An antibody Fv against Psittacicella arsenate reductase

The target is arsenate reductase from Psittacicella, possibly just one domain of it.

Target sequence: MTESITVYGIKTCTTVRLHIKVLKEQGFNVDFHDYLSQGVDKDKFTQALQDLGWDQVINLRARNFATLGAEAKEYFKQLAQTKNHEFDEKGFALVQEQPRIIKRPLVERNGHFQLN

Starting Fv: VH: DVQLQESGPSLVKPSQTLSLTCSVTGDSVSSNFWSWIRKFPGNRLEYMGYVYYNGITYYNPSLKSRISITRDTSKNQYYLDLNSVTTEDTATYYCANADGEYWGQGTLVTVSA VL: DIVLTQSPATLSVTPGNSVSLSCRASQSVTDDLHWYQQKSHESPRLLIKYADYRMSGIPSRFRGRGRGTRFRLSINSVETEDFGMYFCQQTYRLPFTFGGGTKLEIK

In silico complex, binder last:
């Protein structure tokens, strides 16, 4: 009975590639979702927010986060500080523009998201 | 702004345990992979092993049961212990993150009587 | 273990000329092949990951290509700061392994 897991991230991210290898060695059937080639799916991202919240889904320490404009950085910091779990159209639009700010890997098991 | 720095003795006697510390700033040793690599005289690089987010380790079979990689998440450090060293373990030892983007400066460890 | 064979062992070049360094794997590593530069008394510096992805801050004169068992690192118009050792590494299968290196030196 092989459990299926979907890993979300960036194809050229070493951590994501190694995490997939670890999961496969543990016996899981692993699917990979590459944000750069496949985009950020609204329904899946909403589920990730419900499970984890903005504070856990966005990497405020990422290099690509630091390059955001001051208004965008402050907006994400407020979403994270309040531990918001609700979908936010402005936040999602910014994530679609720069998916590299999403923490990676994100792992989906049985319709729910976890950070590893 | 991730930084790694090796520390430990530069001289170890044969049959002793080589113990090194990697101090990490700008990222957490409780997430991701953290590696040890060494470079022998003559420019040969060897991947020694890693510790991963959940404490899982991997060790190169060439080192057999001599190697241990551990971590202390409260100090944000991870460690290399290599038992029963010989002169063939003389090398420059590096800690590095999983991406290989960040390396420590390296520390030369000489194994000599 | 997967053996990576780098050639040539030493490559002498006049600055301004272009070079190509070879790395061959004993079995397919898909695109899990990376290139490092190491200058004297420095730590290795990752140039290219996954065969052709150039790292941020690496000059565009560095270009990687290949898949499977045959890989090359090209340096167009070599500059004086490019001299040093170059290593390939595979991370397809444990243990991860490095090539023996190519020394790039001034002619």
């Amino acid at each position: 009975m092989t459990e299926s897991i979907t890993v979300y991230g960036i194809k050229t991210c070493t951590t994501v590639r190694l995490h997939i290898k670890v999961l496969k060695e543990q016996g899981f059937n692993v699917d990979f979702h590459d944000y750069l080639s496949q985009g950020v799916d609204k329904d899946k991202f909403t589920q990730a927010l419900q499970d984890l919240g903005w504070d856990q889904v966005i990497n405020l320490r990422a290099r690509n986060f630091a390059t955001l404009g001051a208004e965008a950085k402050e907006y994400f910091k407020q979403l994270a500080q309040t531990k918001n779990h609700e979908f936010d159209e402005k936040g999602f639009a910014l994530v679609q523009e720069q998916p590299r700010i999403i923490k990676r890997p994100l792992v989906e098991r049985n319709g729910h998201f976890q950070l590893n | 702004d991730v930084q790694l720095q090796e520390s430990g003795p530069s001289l170890v006697k044969p049959s002793q345990t080589l113990s090194l510390t990697c101090s990490v700033t700008g990222d957490s040793v409780s997430s991701n992979f953290w590696s040890w690599i060494r470079k022998f005289p003559g420019n040969r690089l060897e991947y020694m092993g890693y510790v991963y987010y959940n404490g899982i380790t991997y060790y190169n079979p060439s080192l057999k049961s001599r190697i241990s990689i551990t971590r202390d998440t409260s100090k944000n450090q991870y460690y290399l212990d290599l038992n029963s060293v010989t002169t063939e373990d003389t090398a420059t030892y590096y800690c590095a993150n999983a991406d290989g983007e960040y390396w420590g400066q390296g520390t030369l460890v000489t194994v000599s009587a | 273990d997967i053996v990576l064979t780098q050639s040539p062992a030493t490559l002498s070049v006049t600055p301004g000329n272009s070079v190509s360094l070879s790395c061959r794997a004993s079995q397919s590593v898909t695109d899990d092949l990376h290139w490092y530069q190491q200058k004297s008394h420095e730590s290795p510096r990752l140039l290219i990951k996954y065969a052709d992805y150039r790292m941020s801050g690496i000059p565009s004169r560095f270009r990687g290509r290949g898949r499977g068992t045959r890989f090359r690192l090209s340096i167009n118009s070599v500059e004086t700061e490019d001299f040093g050792m170059y290593f390939c590494q595979q991370t397809y299968r444990l243990p991860f392994t490095f090539g023996g290196g190519t020394k790039l030196e001034i002619k």

The site centres on a helix that presents basic Arg17 and Lys21 alongside Leu18, His19 and Val22. HC and LC mark the binder's heavy and light chains, numbered sequentially, and residues without a prefix are the target's. Nothing here has been made or assayed, so structures and binding effects alike are computed. Each trial is compared with the template, the best design so far.

Trial 1. HC Phe33Leu alters a CDR-H1 ring lying against Leu18 and Val22, and LC Asp31Pro removes a CDR-L1 salt bridge to Arg17. Predicted binding goes down. The variant cannot be placed reliably, and either the smaller side chain or the lost charge could be responsible.

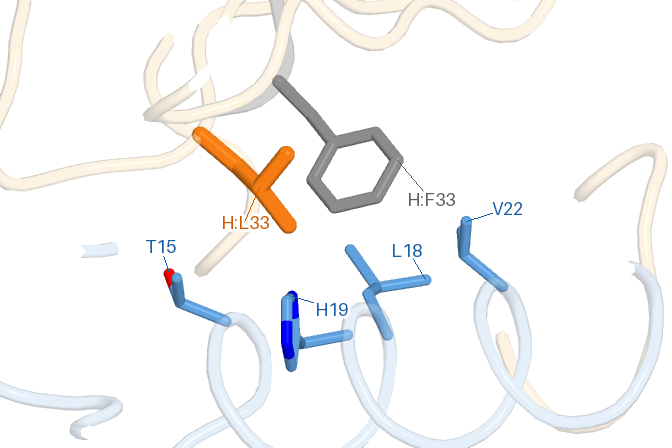
HC Phe33Leu near Leu18 and Val22, with the old side chain gray, the new one orange and target residues blue. Each close-up shows one of several predicted models, with close polar atoms joined by dashes; the description keeps to bonds found in a majority of the models.

Trial 2. HC Phe33Leu returns with HC Tyr52Glu, HC Tyr53Asp and LC Tyr53Asp. In CDR-H2, HC Tyr52 hydrogen-bonds to His19 and touches Val22, while HC Tyr53 meets Asn116; LC Tyr53 rests on Thr12. Together these yield a looser predicted binder with no dependable pose. Carboxylates are costly to bury and probably replace these rings poorly.

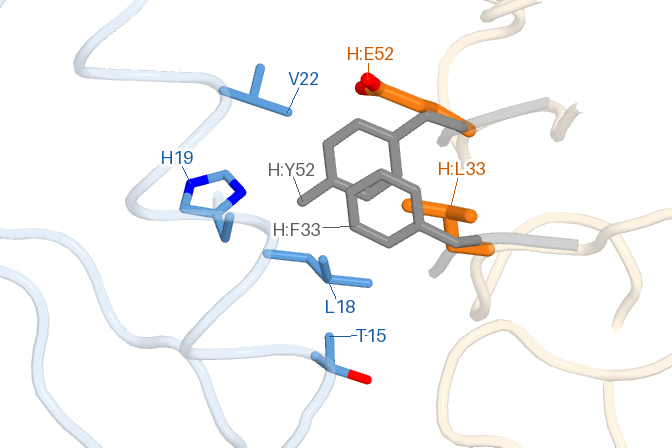
HC Phe33Leu and HC Tyr52Glu overlaid on the template pose, near Leu18, His19 and Val22.

Trial 3. HC Tyr52Lys and HC Tyr53Leu change the same CDR-H2 pair, LC Asp32Tyr removes salt bridges to Arg17 and Lys21, and LC Tyr50Ala removes a ring covering Thr12, Thr14 and Arg17. The set weakens predicted binding. Placement is uncertain, and too much changes to blame one substitution.

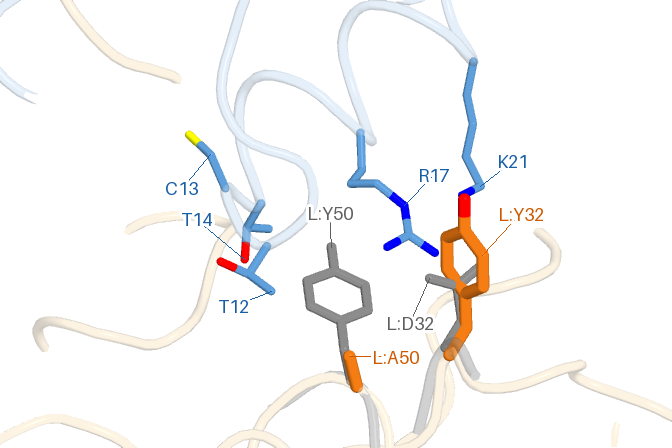
LC Asp32Tyr and LC Tyr50Ala overlaid on the template pose, near Thr14, Arg17 and Lys21.

Trial 4. HC Asn54Gly changes a CDR-H2 residue with no persistent contact, and LC Tyr92Asp replaces a CDR-L3 ring that grazes Lys21. The computed verdict is favorable, and this becomes the template. LC Asp92 hydrogen-bonds to Lys21 through its backbone. An acid plausibly suits this basic patch, though the glycine may also help by easing the loop's turn.

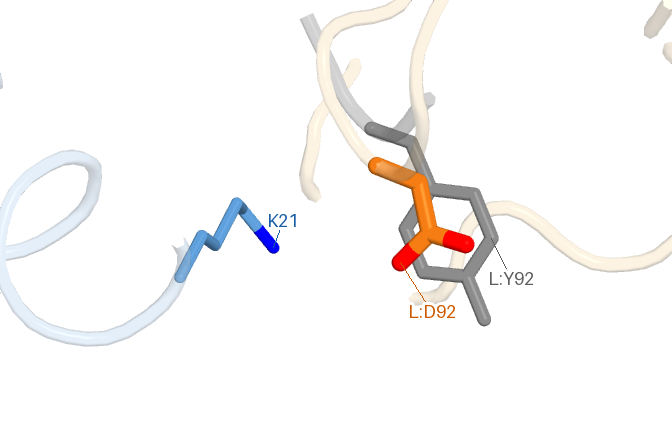
LC Tyr92Asp beside Lys21.

Trial 5. HC Tyr53Lys replaces the ring against Asn116, and LC Lys49Thr shortens a framework residue that hydrogen-bonds to the Thr12 backbone. Modelled affinity seems to diminish. HC Lys53 gains a hydrogen bond to the Asn116 backbone, but LC Thr49 hardly reaches Thr12 and LC Asp32 loses its bridge to Lys21. Those losses may outweigh the gain.

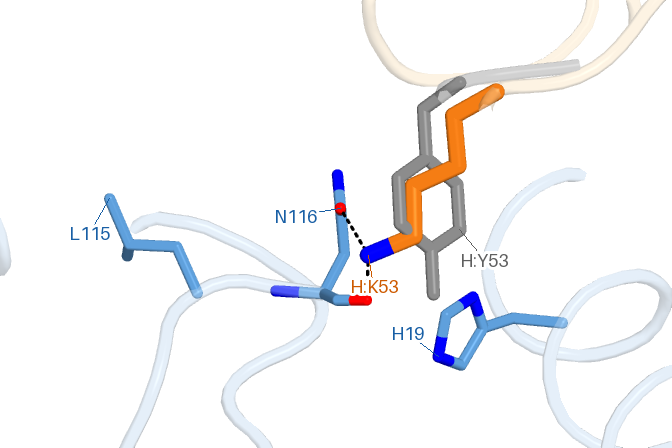
HC Tyr53Lys near His19, Leu115 and Asn116.

Trial 6. HC Tyr52Met removes the hydrogen-bonding ring at His19, and LC Asp92Pro changes the new partner of Lys21. Predicted binding falls sharply, with no trustworthy pose. Methionine lacks the hydroxyl, while proline removes a charge and constrains the backbone; either could matter.

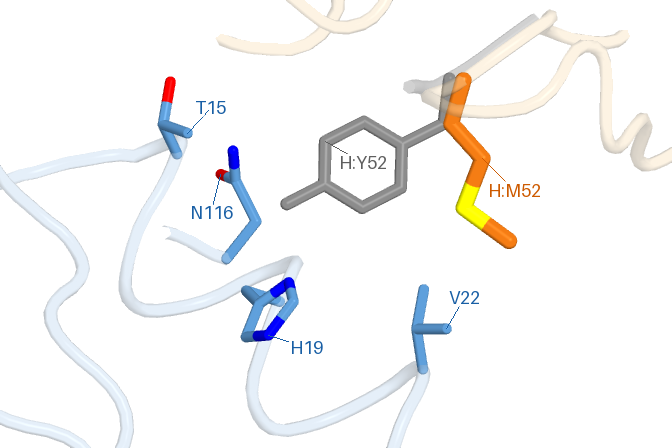
HC Tyr52Met overlaid on the template pose, near His19 and Val22.

Trial 7. HC Asn32Gly removes a side chain now in light contact with Thr15, and HC Phe33Thr shrinks the ring against Leu18, His19 and Val22. The pair yields a much looser predicted binder that cannot be positioned with confidence. Threonine may cover too little of the helix, and glycine may loosen CDR-H1.

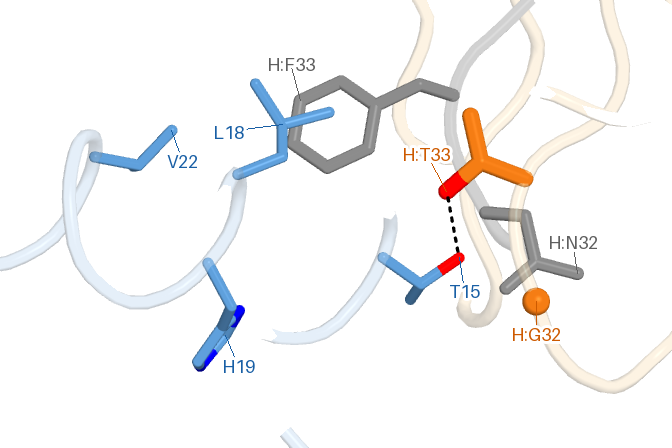
HC Phe33Thr and HC Asn32Gly near Thr15, Leu18, His19 and Val22.

Trial 8. HC Asn32Gly recurs beside Thr15, now with LC Asp92Lys at the Lys21 contact. This greatly weakens predicted binding and leaves the pose unresolved. Lysine facing lysine should repel, but the glycine, shared with the previous trial, is also a suspect.

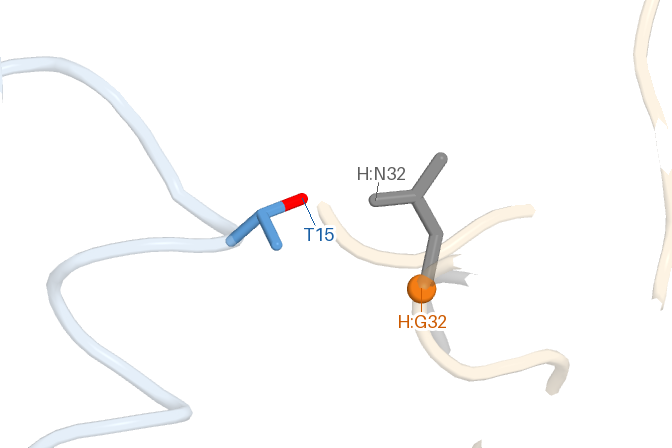
HC Asn32Gly overlaid on the template pose, beside Thr15.

Trial 9. LC Tyr50Thr and LC Tyr53His replace two CDR-L2 tyrosines that together cover Thr12, Thr14 and Arg17. The computed verdict is strongly unfavorable. No reliable complex emerges, perhaps because this template leans on those rings to hold the start of the helix.

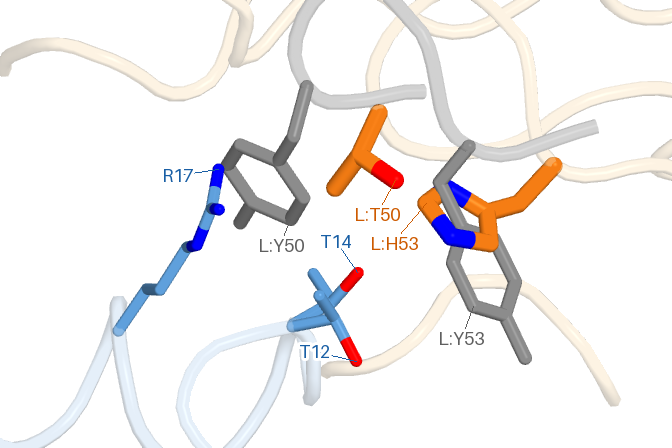
LC Tyr50Thr and LC Tyr53His near Thr12, Thr14 and Arg17.

Trial 10. HC Tyr53Arg changes the Asn116 contact, and LC Tyr50Asn shortens the residue spanning Thr12, Thr14 and Arg17. Affinity seems to drop in the prediction. HC Arg53 hydrogen-bonds to the backbones of Pro105 and Leu115, while LC Asn50 retains only Arg17. As with lysine at this heavy-chain position, new hydrogen bonds may not repay light-chain losses.

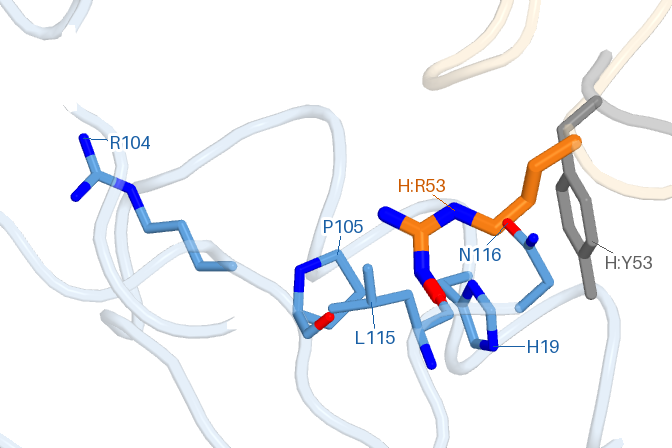
HC Tyr53Arg near Pro105, Leu115 and Asn116.

Trial 11. HC Asp99Lys reverses the charge of a CDR-H3 residue hydrogen-bonded to Thr14, and LC Lys49Thr again alters the Thr12 contact. Predicted binding goes down steeply, without a credible pose. Acids generally suit the amino end of a helix, so lysine may be unwelcome here, although its effect is not isolated.

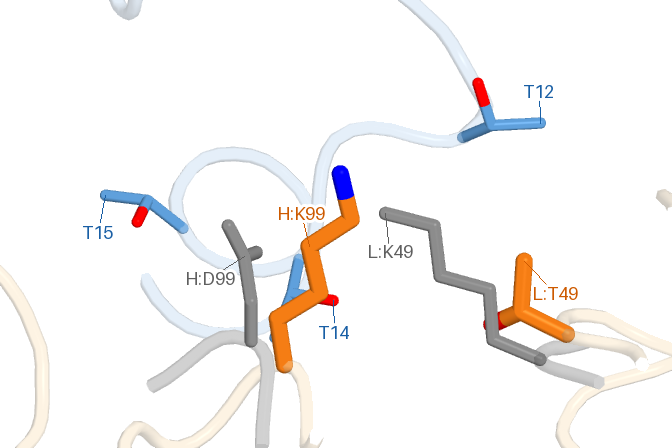
HC Asp99Lys and LC Lys49Thr near Thr12, Thr14 and Thr15.

Trial 12. HC Tyr53Ile replaces the ring on Asn116, and HC Glu101Tyr changes a CDR-H3 acid that by now only brushes Arg63. These yield a tighter predicted binder, the new template. HC Ile53 keeps the Asn116 contact, and HC Tyr101 finds no lasting partner. HC Asn32 and HC Tyr52 settle back against Thr15 and Val22, but hydrogen bonds to Thr14 and Arg63 disappear. The contacts do not clearly explain the gain.

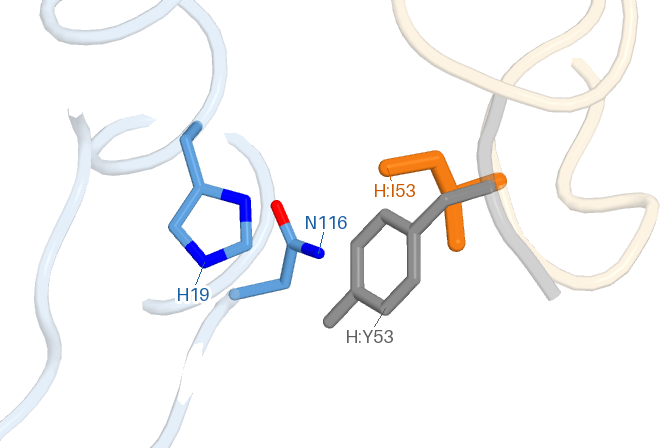
HC Tyr53Ile near His19 and Asn116.

Trial 13. HC Phe33Ile changes the ring on Leu18 and Val22, HC Ile53Phe the Asn116 contact, and LC Tyr50Asn and LC Tyr53His the rings around Thr12, Thr14 and Arg17. The combination strengthens predicted binding and is carried forward. The pose shifts: HC Phe53 lies against Leu23, Val107 and Gln114, HC Ile33 meets His19 and Val22, and HC Tyr50 hydrogen-bonds to Gln26. LC Asn50 touches only Thr14, and LC His53 has no steady partner. Both light-chain substitutions appeared in losing variants, so broader hydrophobic contact by the heavy chain may be what makes them tolerable here.

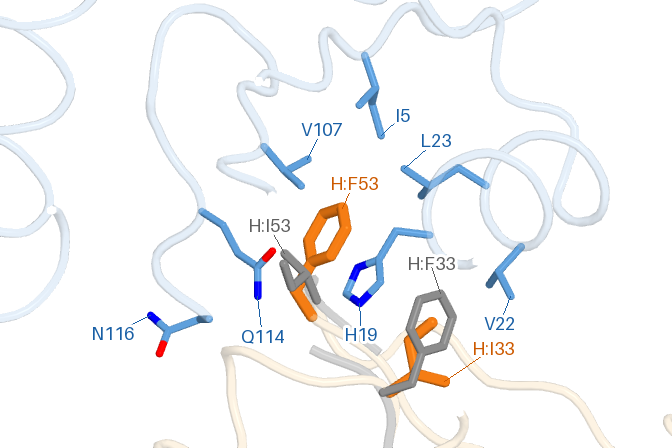
HC Ile53Phe and HC Phe33Ile near Val22, Leu23, Val107 and Gln114, with the old binder overlaid on the new pose.

Trial 14. HC Tyr50Gly and HC Tyr52Asn remove rings that cover Val22 and hydrogen-bond to Gln26 and His19, respectively. HC Tyr58Phe alters a glancing contact with Gln26, and LC Lys49Arg a contact with Thr14. The computed verdict is strongly unfavorable, and the pose is undetermined. Losing the two central rings is the likeliest cause.

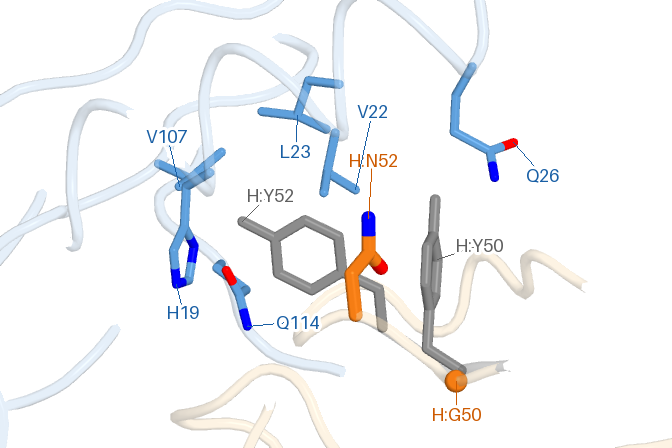
HC Tyr52Asn and HC Tyr50Gly overlaid on the template pose, near His19, Val22 and Gln26.

Trial 15. HC Ser30Tyr enlarges a residue against Asn116, and HC Ile33Ser shrinks the one on His19 and Val22. Predicted affinity seems to diminish greatly, with no convincing placement. Serine probably leaves Val22 poorly covered, and tyrosine may crowd the target's C-terminus.

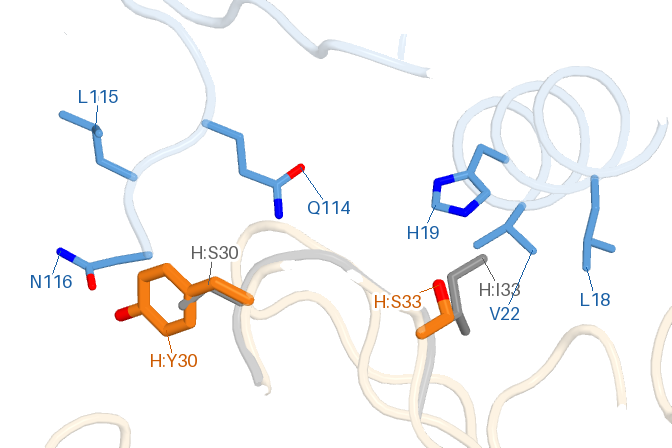
HC Ile33Ser and HC Ser30Tyr overlaid on the template pose, near His19, Val22 and Asn116.

Trial 16. HC Ser30Leu alters the Asn116 contact and LC Lys49Asn the Thr14 contact, while HC Tyr52Trp and HC Phe53Trp enlarge the rings spanning His19, Val22, Leu23, Val107 and Gln114. Predicted binding drops steeply. No firm pose results, and the added bulk may simply not fit.

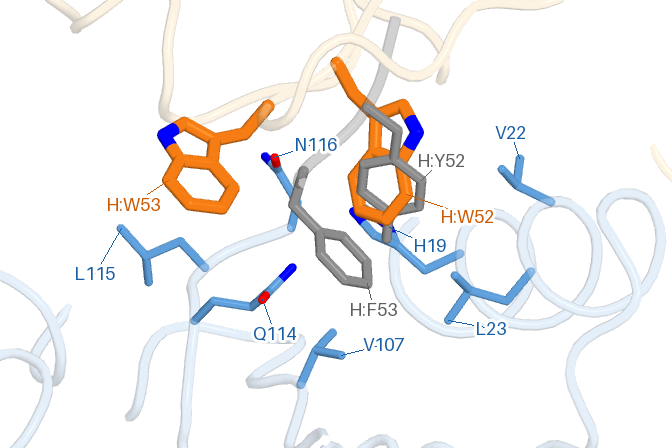
HC Phe53Trp and HC Tyr52Trp near His19, Leu23, Val107 and Gln114.

The best design comes from trial 13 and is predicted to bind far better than the starting Fv, with a moderately confident interface. It carries HC Phe33Ile, HC Tyr53Phe, HC Asn54Gly, HC Glu101Tyr, LC Tyr50Asn, LC Tyr53His and LC Tyr92Asp.

Final Fv: VH: DVQLQESGPSLVKPSQTLSLTCSVTGDSVSSNIWSWIRKFPGNRLEYMGYVYFGGITYYNPSLKSRISITRDTSKNQYYLDLNSVTTEDTATYYCANADGYYWGQGTLVTVSA VL: DIVLTQSPATLSVTPGNSVSLSCRASQSVTDDLHWYQQKSHESPRLLIKNADHRMSGIPSRFRGRGRGTRFRLSINSVETEDFGMYFCQQTDRLPFTFGGGTKLEIK

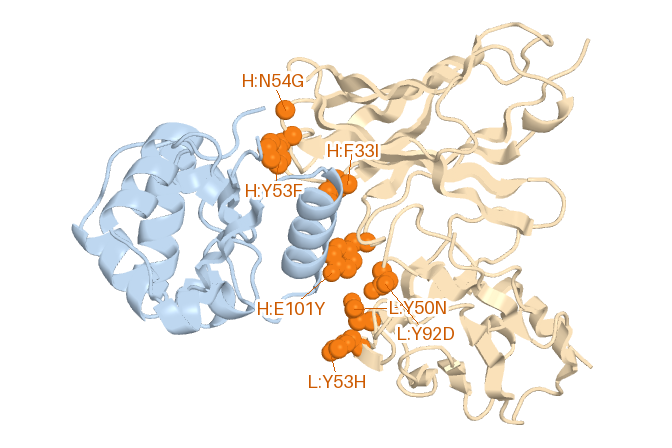
The final complex, target pale blue and binder pale orange, with side chains that differ from the start as orange spheres.

Since substitutions always came in groups, the preferences at single positions are inferences. The predictions favor hydrophobic cover for Val22, Leu23 and Val107, supplied by HC Ile33, HC Phe53 and the tyrosines at HC 50 and HC 52, which also hydrogen-bond to Gln26 and His19. They favor acids opposite Arg17 and Lys21, where LC Asp31, LC Asp32 and LC Asp92 all form salt bridges in the final model. At Thr14 and Thr15 they favor hydrogen-bonding side chains, here HC Asp99 and HC Tyr101. The changes they suggest avoiding are charged residues at HC 52 or HC 53, tryptophans at both, small polar residues at HC 33, glycine at HC 32, and loss or reversal of the acids that face the helix.